# Reading a minibinder interface on TrmJ

The target is tRNA (cytidine/uridine-2'-O-)-methyltransferase TrmJ from Betaproteobacteria.

Target sequence: MSADLLSRIRVVLSRTSHPGNIGAAARAMKTMGMVSLYLVDPKKPPDAEAEARASGGLDVLRGARVCASLAEALQGTVYALAVSARRRELAYVSADARSAAQLLLAAAQEGEVALVFGSEKSGLTNEEILQCGAVAHIPADPGYSSLNLAAAVQVLAYEARLAALGAQPLPAAELAPARHEDVENFYVHLEQSLLASGFLNPANPKRLLPRLRRLFGRARLEQDEVNILRGMLNSFDKNT

Starting minibinder: GRRAAYRKLREMRRYLQEVAPYLSDDDFYELSGVLDYTQDAFDEEPDPYNEPDYDFVIRFLGIIEVAIQILLSR

Backbone model:
Amino acid sequence: MSADLLSRIRVVLSRTSHPGNIGAAARAMKTMGMVSLYLVDPKKPPDAEAEARASGGLDVLRGARVCASLAEALQGTVYALAVSARRRELAYVSADARSAAQLLLAAAQEGEVALVFGSEKSGLTNEEILQCGAVAHIPADPGYSSLNLAAAVQVLAYEARLAALGAQPLPAAELAPARHEDVENFYVHLEQSLLASGFLNPANPKRLLPRLRRLFGRARLEQDEVNILRGMLNSFDKNT
Amino acid sequence: GRRAAYRKLREMRRYLQEVAPYLSDDDFYELSGVLDYTQDAFDEEPDPYNEPDYDFVIRFLGIIEVAIQILLSR
């Protein structure tokens, strides 16, 4: 059911500066049937302006969960899609909003997913983007491509709704994607092992860690695969 | 040691070339980059106080081999 898939999507607003934009985003979500709003380290908490701009989406706004970090907001998800105004050179999967929505909705059949937006001024940091499985861009007019946060939410929410309405069930197969936190713990463990061994030189890292994140991010690691990889790292640690 | 690690690296490059037709261009690019990074460690003049743990290098290349197998299974 399309409503069930949409309910699995978390809209995550990271470091939003203006409460009115949070309210407007909640309204945009409501018009498209999305209900789960997460606020990461908002500069100001939602206020009366946010409530006024939420309008018929006030229930979405009032149900919002406030998190101290993106990692907290992504806890339990199996896929995260970053939204950026432009293509990012560090992105390993970059797609327009429509194609990205297809990726998001395919993953939503497997578990909870996130659609992640950055601050009004700065967008998402590189560290935030690297926690996500892909980057979506909205192909706007190159002569003027600046979009308000709530407008960007509206575009992606609409594309997500279209993808949900057209979604077909996955083949009858057992799917066991790894949760975000388990994959992130693998990356932390990998970095620690690379540093401790001397293989990774912190003075000249040559982009090794971002490359490994891109590689494993495309693989969409299953939980058993994460367990195998961490077991291999544990055996290395004991031999040093 | 260093010789065994270098031999493993050459074996991994051969393997990557053999499976290249079954990998996406992006996966091949990233895997090649990891092996290039590893190669640079052998091409630099050794510093006995800052040498990498060559046994770890062999085991890390084993992790990369598993990554290739995962990608091929998709």

All structures and binding effects described here are predicted by computer, and none has been measured.

## Helix 3 and the target's C-terminus

The first variant makes two conservative mutations in the binder, E44D and R59K. E44, on helix 2, has no steady contact with the target, while R59, on helix 3, rests against target F236 and N239. The predicted stability of the complex is essentially unchanged. D44 finds no partner either, and K59 keeps only F236, suggesting that the N239 contact matters little. The starting sequence remains the working design.

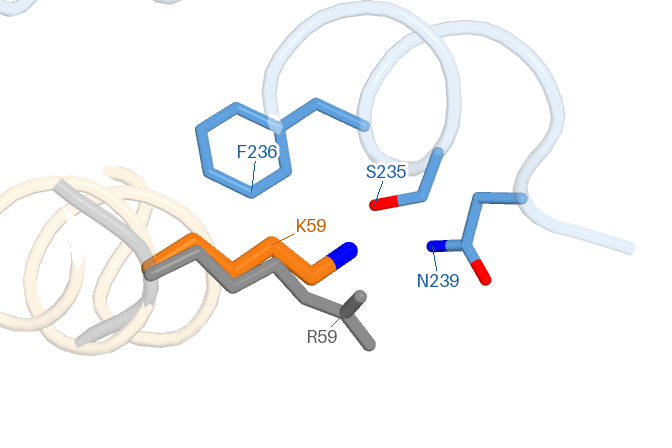
R59K beside target S235, F236 and N239, with the old side chain in gray, the new one in orange and target residues in blue. Each close-up shows one of several predicted models, with close polar atoms joined by dashes; a bond that most other predictions lack is treated as absent in the text.

Next come F56K and R59E. Binder F56 sits among target S193, L194, S197, F199 and F236, a helical turn from R59. The pair is predicted to leave stability about where it was, and is not kept. K56 loses S193, L194 and F199 but hydrogen-bonds to the backbone of target F236 and N239, and E59 also bonds to N239. These polar contacts may offset the lost packing.

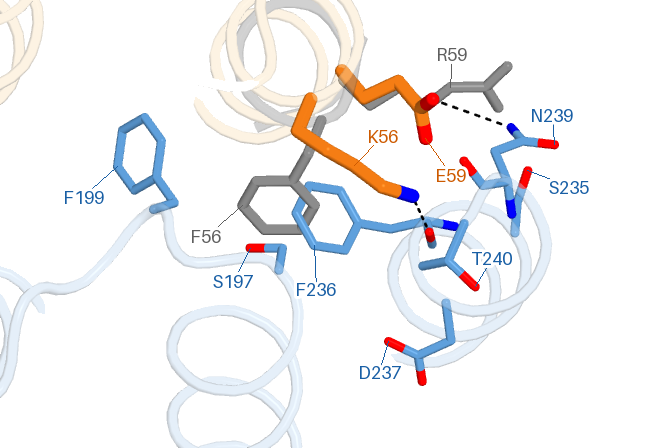
F56K and R59E with target S197, F199, F236 and N239.

## Helix 2 and the arginine cluster

D27E and E30D lengthen one acidic side chain and shorten another. Binder D27 forms a salt bridge with target R218, while E30 pairs with R211 and R214 and touches L215. Together the mutations have no clear predicted effect, so neither is retained. D30 engages all three target arginines, but E27 loses its bridge, so a gain and a loss may cancel.

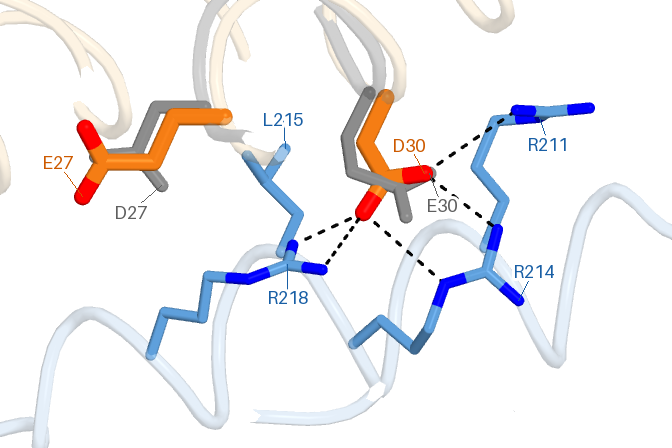
D27E and E30D facing target R211, R214, L215 and R218.

D26E extends a nearby binder acid that leans on target R218. The modelled complex is about as stable as before, and the working design stands. E26 still lies against R218 and adds a hydrogen bond involving the backbone, apparently to little benefit.

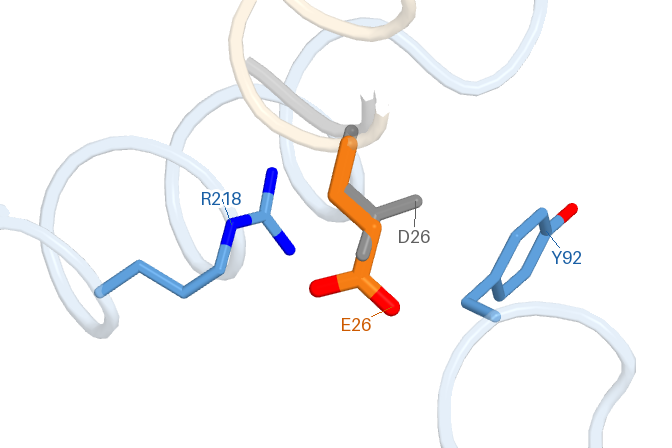
D26E near target Y92 and R218.

Another variant combines E30F, at the acid that bridges target R211 and R214, with G62S, at a helix 3 glycine that grazes target M232. It is predicted to destabilize the complex severely. F30 lies against target A91, R214, L215 and R218 but cannot form salt bridges, while S62 remains peripheral. Lost charge pairing is the likeliest cause, although the two mutations are not tested separately.

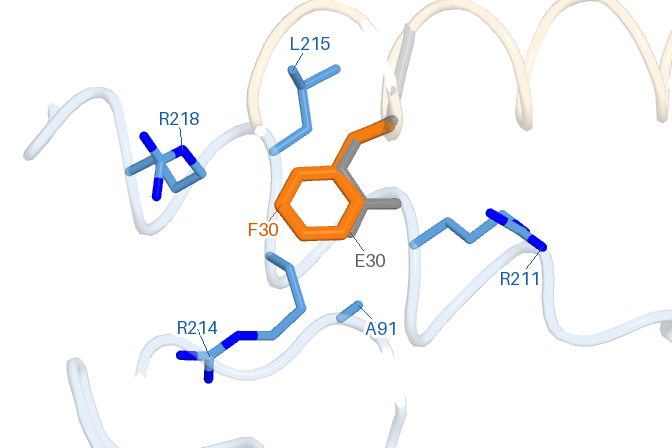
E30F among target A91, R211, R214, L215 and R218.

## The middle of helix 3

R59G removes the side chain that meets target F236 and N239, and I63M replaces one that contacts target M232, L233 and F236. This pair is predicted to stabilize the complex, and both mutations enter the working design. G59 makes only glancing contact, whereas M63 keeps the isoleucine's partners and reaches target F186 and L229 as well. A longer, flexible side chain plausibly fills this hydrophobic patch better, though the glycine's share is unknown.

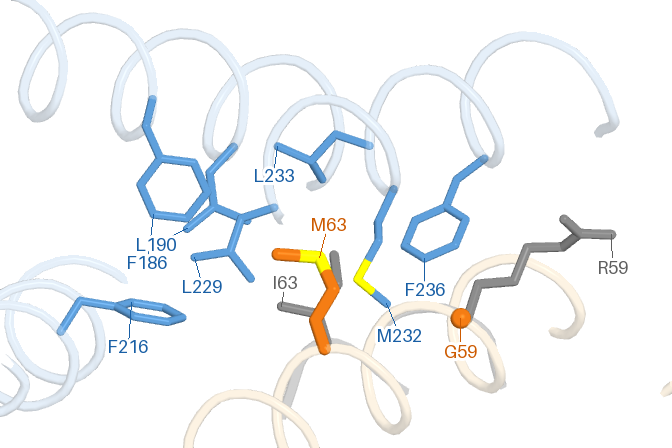
R59G and I63M with target F186, L229, M232, L233 and F236.

F56K now appears alone, replacing the ring that lies between target S193, L194, S197, F199 and F236. The prediction is a strongly destabilized complex. K56 again gives up S193, L194 and F199, and bonds to the F236 backbone without the N239 bonds seen alongside E59. Its changed neighbors at binder positions 59 and 63 may explain why a mutation tolerated earlier is costly here.

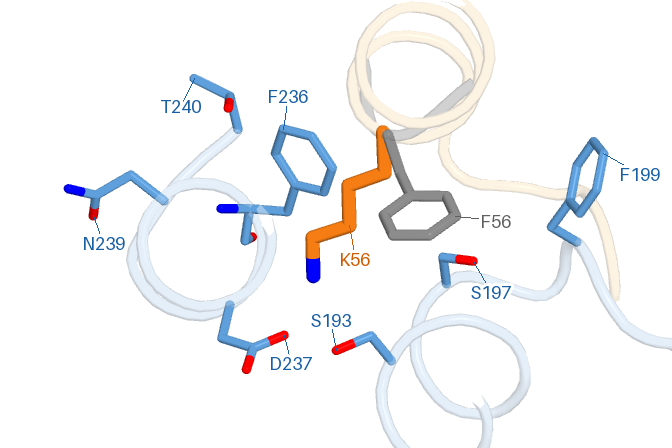
F56K beside target S193, S197, F199, F236 and T240.

## The binder's C-terminal end

I70Y and R74M alter two binder residues that meet target E225. I70 rests against it, while R74, in the loop after helix 3, forms salt bridges with E222 and E225 and hydrogen bonds to the backbone of A219 and R220. The variant is predicted to destabilize the complex greatly. Y70 touches target L221 and E225, and M74 touches R218 and A219, but the arginine's polar network is gone. That loss probably matters, though the bulky tyrosine could also contribute.

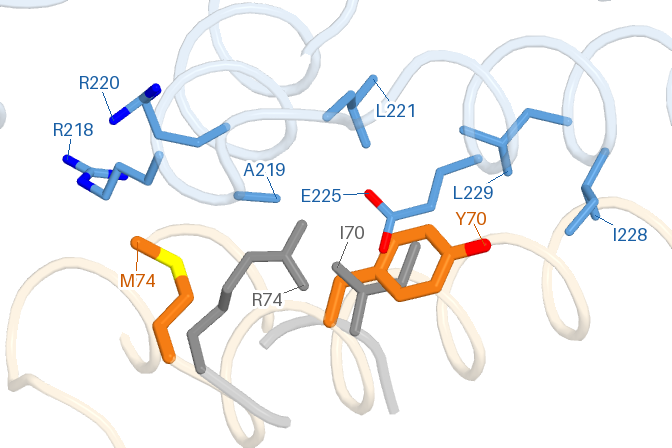
I70Y and R74M with target R218, A219, R220, L221 and E225.

I70M changes only the isoleucine beside target E225. It is predicted to destabilize the complex, so I70 stays. M70 keeps E225 and adds target L229, while binder D53 loses touch with target T240. These contacts do not readily explain the result.

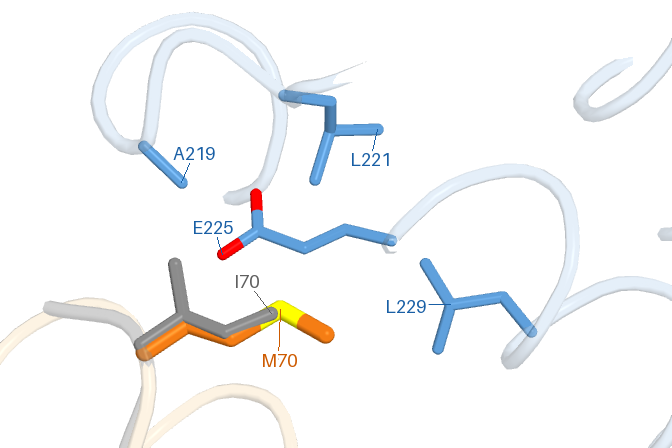
I70M near target A219, L221, E225 and L229.

## The patch around target F199

F60V shrinks a helix 3 residue nestled against target L194, F199 and L212. The computed result is a large destabilization of the complex. V60 reaches only F199, and several contacts elsewhere disappear, including a salt bridge from binder E44 to target K206. Valine probably leaves a gap where the ring met the two leucines.

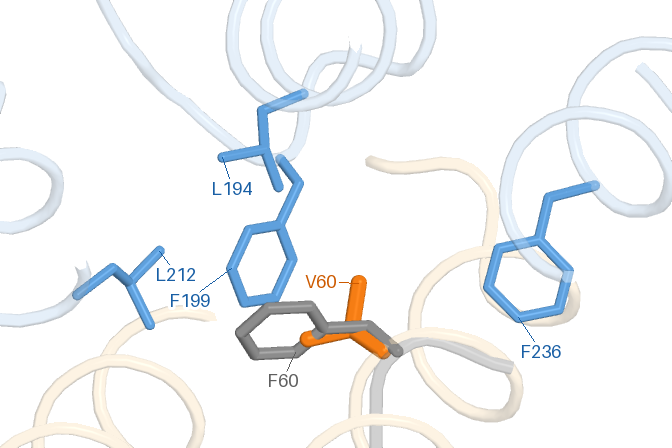
F60V facing target L194, F199, L212 and F236.

D53S and F56M act on the same patch. Binder D53 touches target S197 and T240, with a backbone hydrogen bond to S197, and F56 counts L194 and F199 among its partners. The two mutations are predicted to destabilize the complex and are set aside. S53 preserves the backbone bond but loses T240, and M56 loses L194 and F199. Methionine may cover this surface less well than a flat ring, though either mutation could carry the cost.

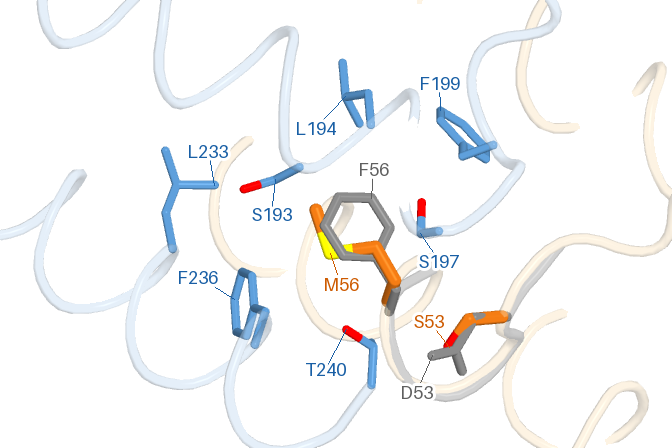
D53S and F56M with target S193, L194, S197, F199, F236 and T240.

## The arginines and their hydrophobic neighbors

E30D, this time with D27 intact, shortens the binder acid paired with target R211 and R214. It is predicted to stabilize the complex and joins the working design. D30 holds both salt bridges and adds one to target R218. The shorter side chain seems to place its charge well within the cluster, which fits the idea that D27E masked a benefit earlier.

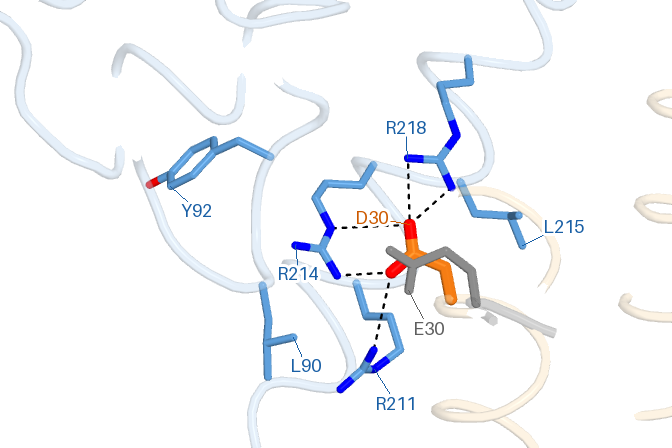
E30D among target R211, R214, L215 and R218.

D53F and A67L put larger hydrophobic groups on helix 3, where D53 contacts target S197 and A67 contacts target F216. The complex is predicted to be stabilized, and both are carried forward. F53 trades S197, including the backbone bond, for target F199, while L67 spans L215 and F216. Binder A41 and M63 also pick up target F199 and L190, respectively. Broader nonpolar burial is a reasonable explanation, but neither mutation can be credited alone.

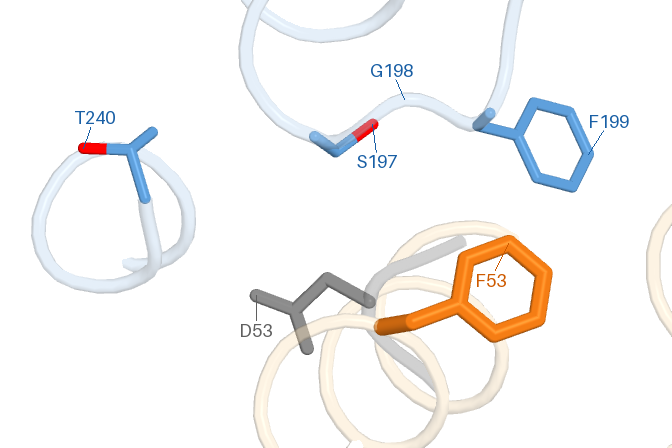
D53F beside target S197, G198, F199 and T240.

R2K changes a helix 1 residue with no lasting target contact, and D30E restores glutamate at the position bridging target R211, R214 and R218. Predicted stability hardly moves, and the working design keeps R2 and D30. K2 makes no steady contact, and E30 loses the R218 bridge. The advantage of aspartate therefore seems to depend on the surrounding sequence.

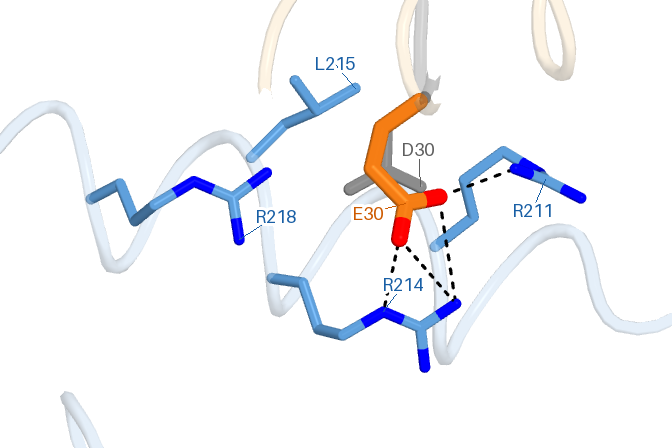
D30E with target R211, R214, L215 and R218.

D30Q and F60V change both that arginine-binding acid and the ring against target L194, F199 and L212. Together they are predicted to destabilize the complex. Q30 hydrogen-bonds to target R211 but makes no salt bridges, and V60 again retains only F199, while binder D26 gains a bridge to target R214. Since F60V was costly by itself, this variant cannot show what the glutamine contributes.

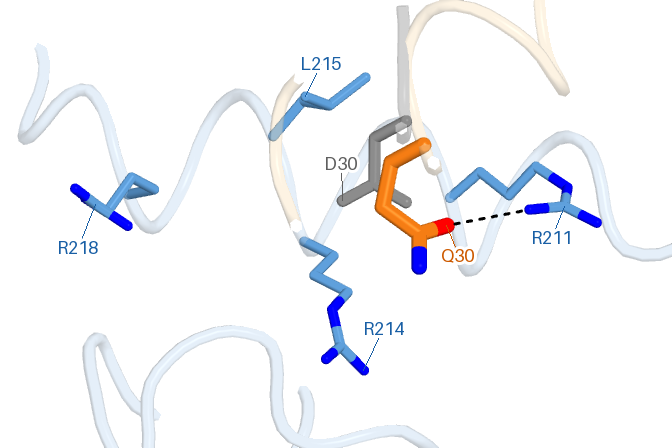
D30Q facing target R211, R214, L215 and R218.

## The edges of helix 3

L71V trims a binder residue that now rests on target A219. The mutation is predicted to be roughly neutral and is not adopted. V71 only brushes A219, and binder R74 loses its bridge to target E222, which suggests that neither contact is essential.

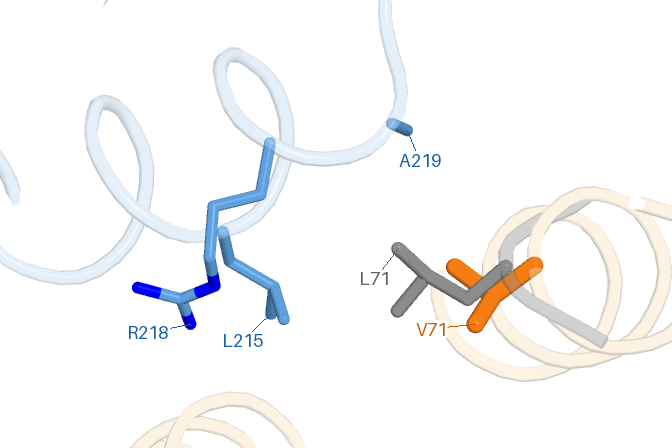
L71V near target L215, R218 and A219.

F53Y adds a hydroxyl to the ring on target F199, and G59K adds a side chain where glycine skims target M232 and F236. No appreciable change in stability is predicted, so the working design stays as it is. Y53 keeps F199 and K59 lies against F236. Either ring appears able to serve at position 53.

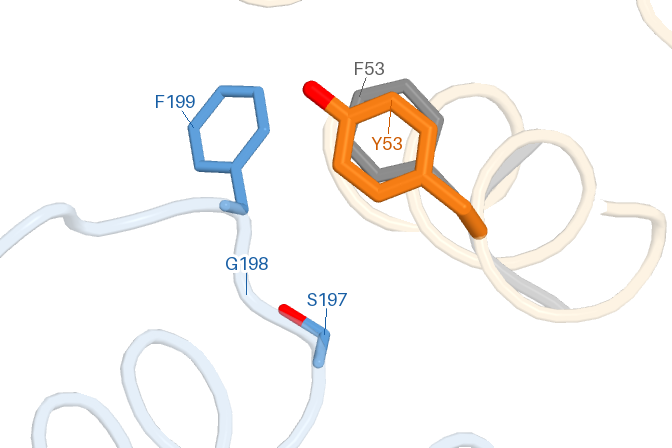
F53Y beside target S197, G198 and F199.

G59K is also paired with I70L, which replaces the isoleucine against target E225 with its isomer. The combination is predicted neither to stabilize nor to destabilize the complex noticeably, and is left out. K59 again meets target F236, and L70 keeps E225. Leucine may be close enough to isoleucine in size to fit here.

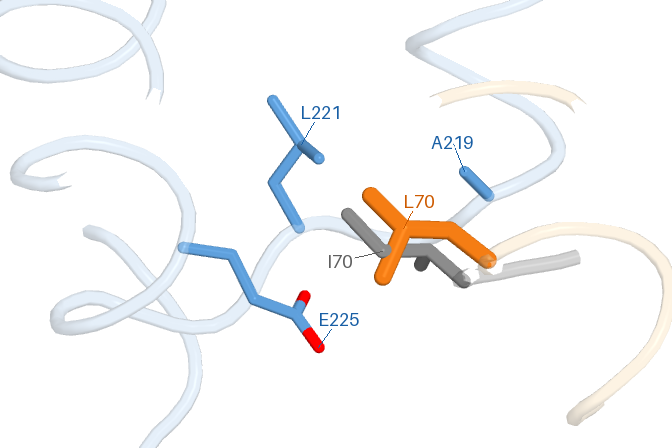
I70L with target A219, L221 and E225.

## What TrmJ wants from a binder

The best design of the series carries E30D, D53F, R59G, I63M and A67L. It is predicted to form a far more stable complex than the starting sequence, and its interface is modelled with confidence.

Final sequence: GRRAAYRKLREMRRYLQEVAPYLSDDDFYDLSGVLDYTQDAFDEEPDPYNEPFYDFVIGFLGMIEVLIQILLSR

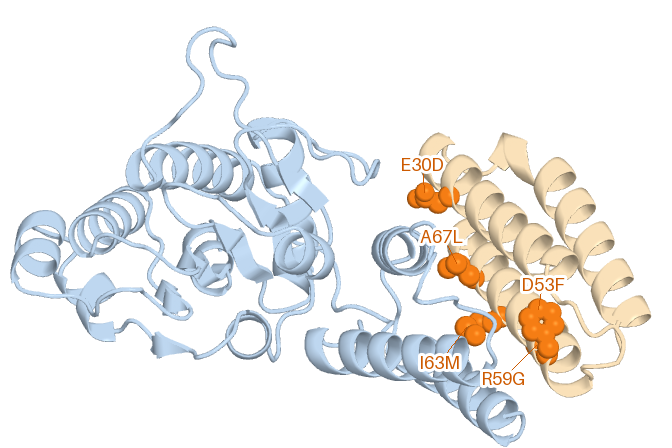
The whole final complex, with the target in pale blue, the binder in pale orange and side chains that differ from the start as orange spheres.

The predictions favor large hydrophobic side chains along binder helix 3. The clearest case is F60, against target L194, F199 and L212, with F56 beside it. Methionine at 63, an aromatic ring at 53 and leucine at 67 extend this surface, although each was introduced with a second mutation. Binder Y37 also contacts target F199 from helix 2, but was never varied.

Around that core, the predictions favor complementary charges. Binder position 30 suits an acid facing target R211, R214 and R218, with aspartate matching or beating glutamate. At the C-terminal end, they favor keeping R74 near target E225 and the A219 and R220 backbone, together with isoleucine or leucine at 70. Binder position 59 appears permissive, and 26 and 71 accept conservative changes.

The changes to avoid, on these predictions, are shrinking F60, giving up the ring at 56 without compensating contacts, and placing methionine at 70. Variants that swap the charge at 30 or 74 for a hydrophobic group also fare poorly, even though the new side chains still touch the target.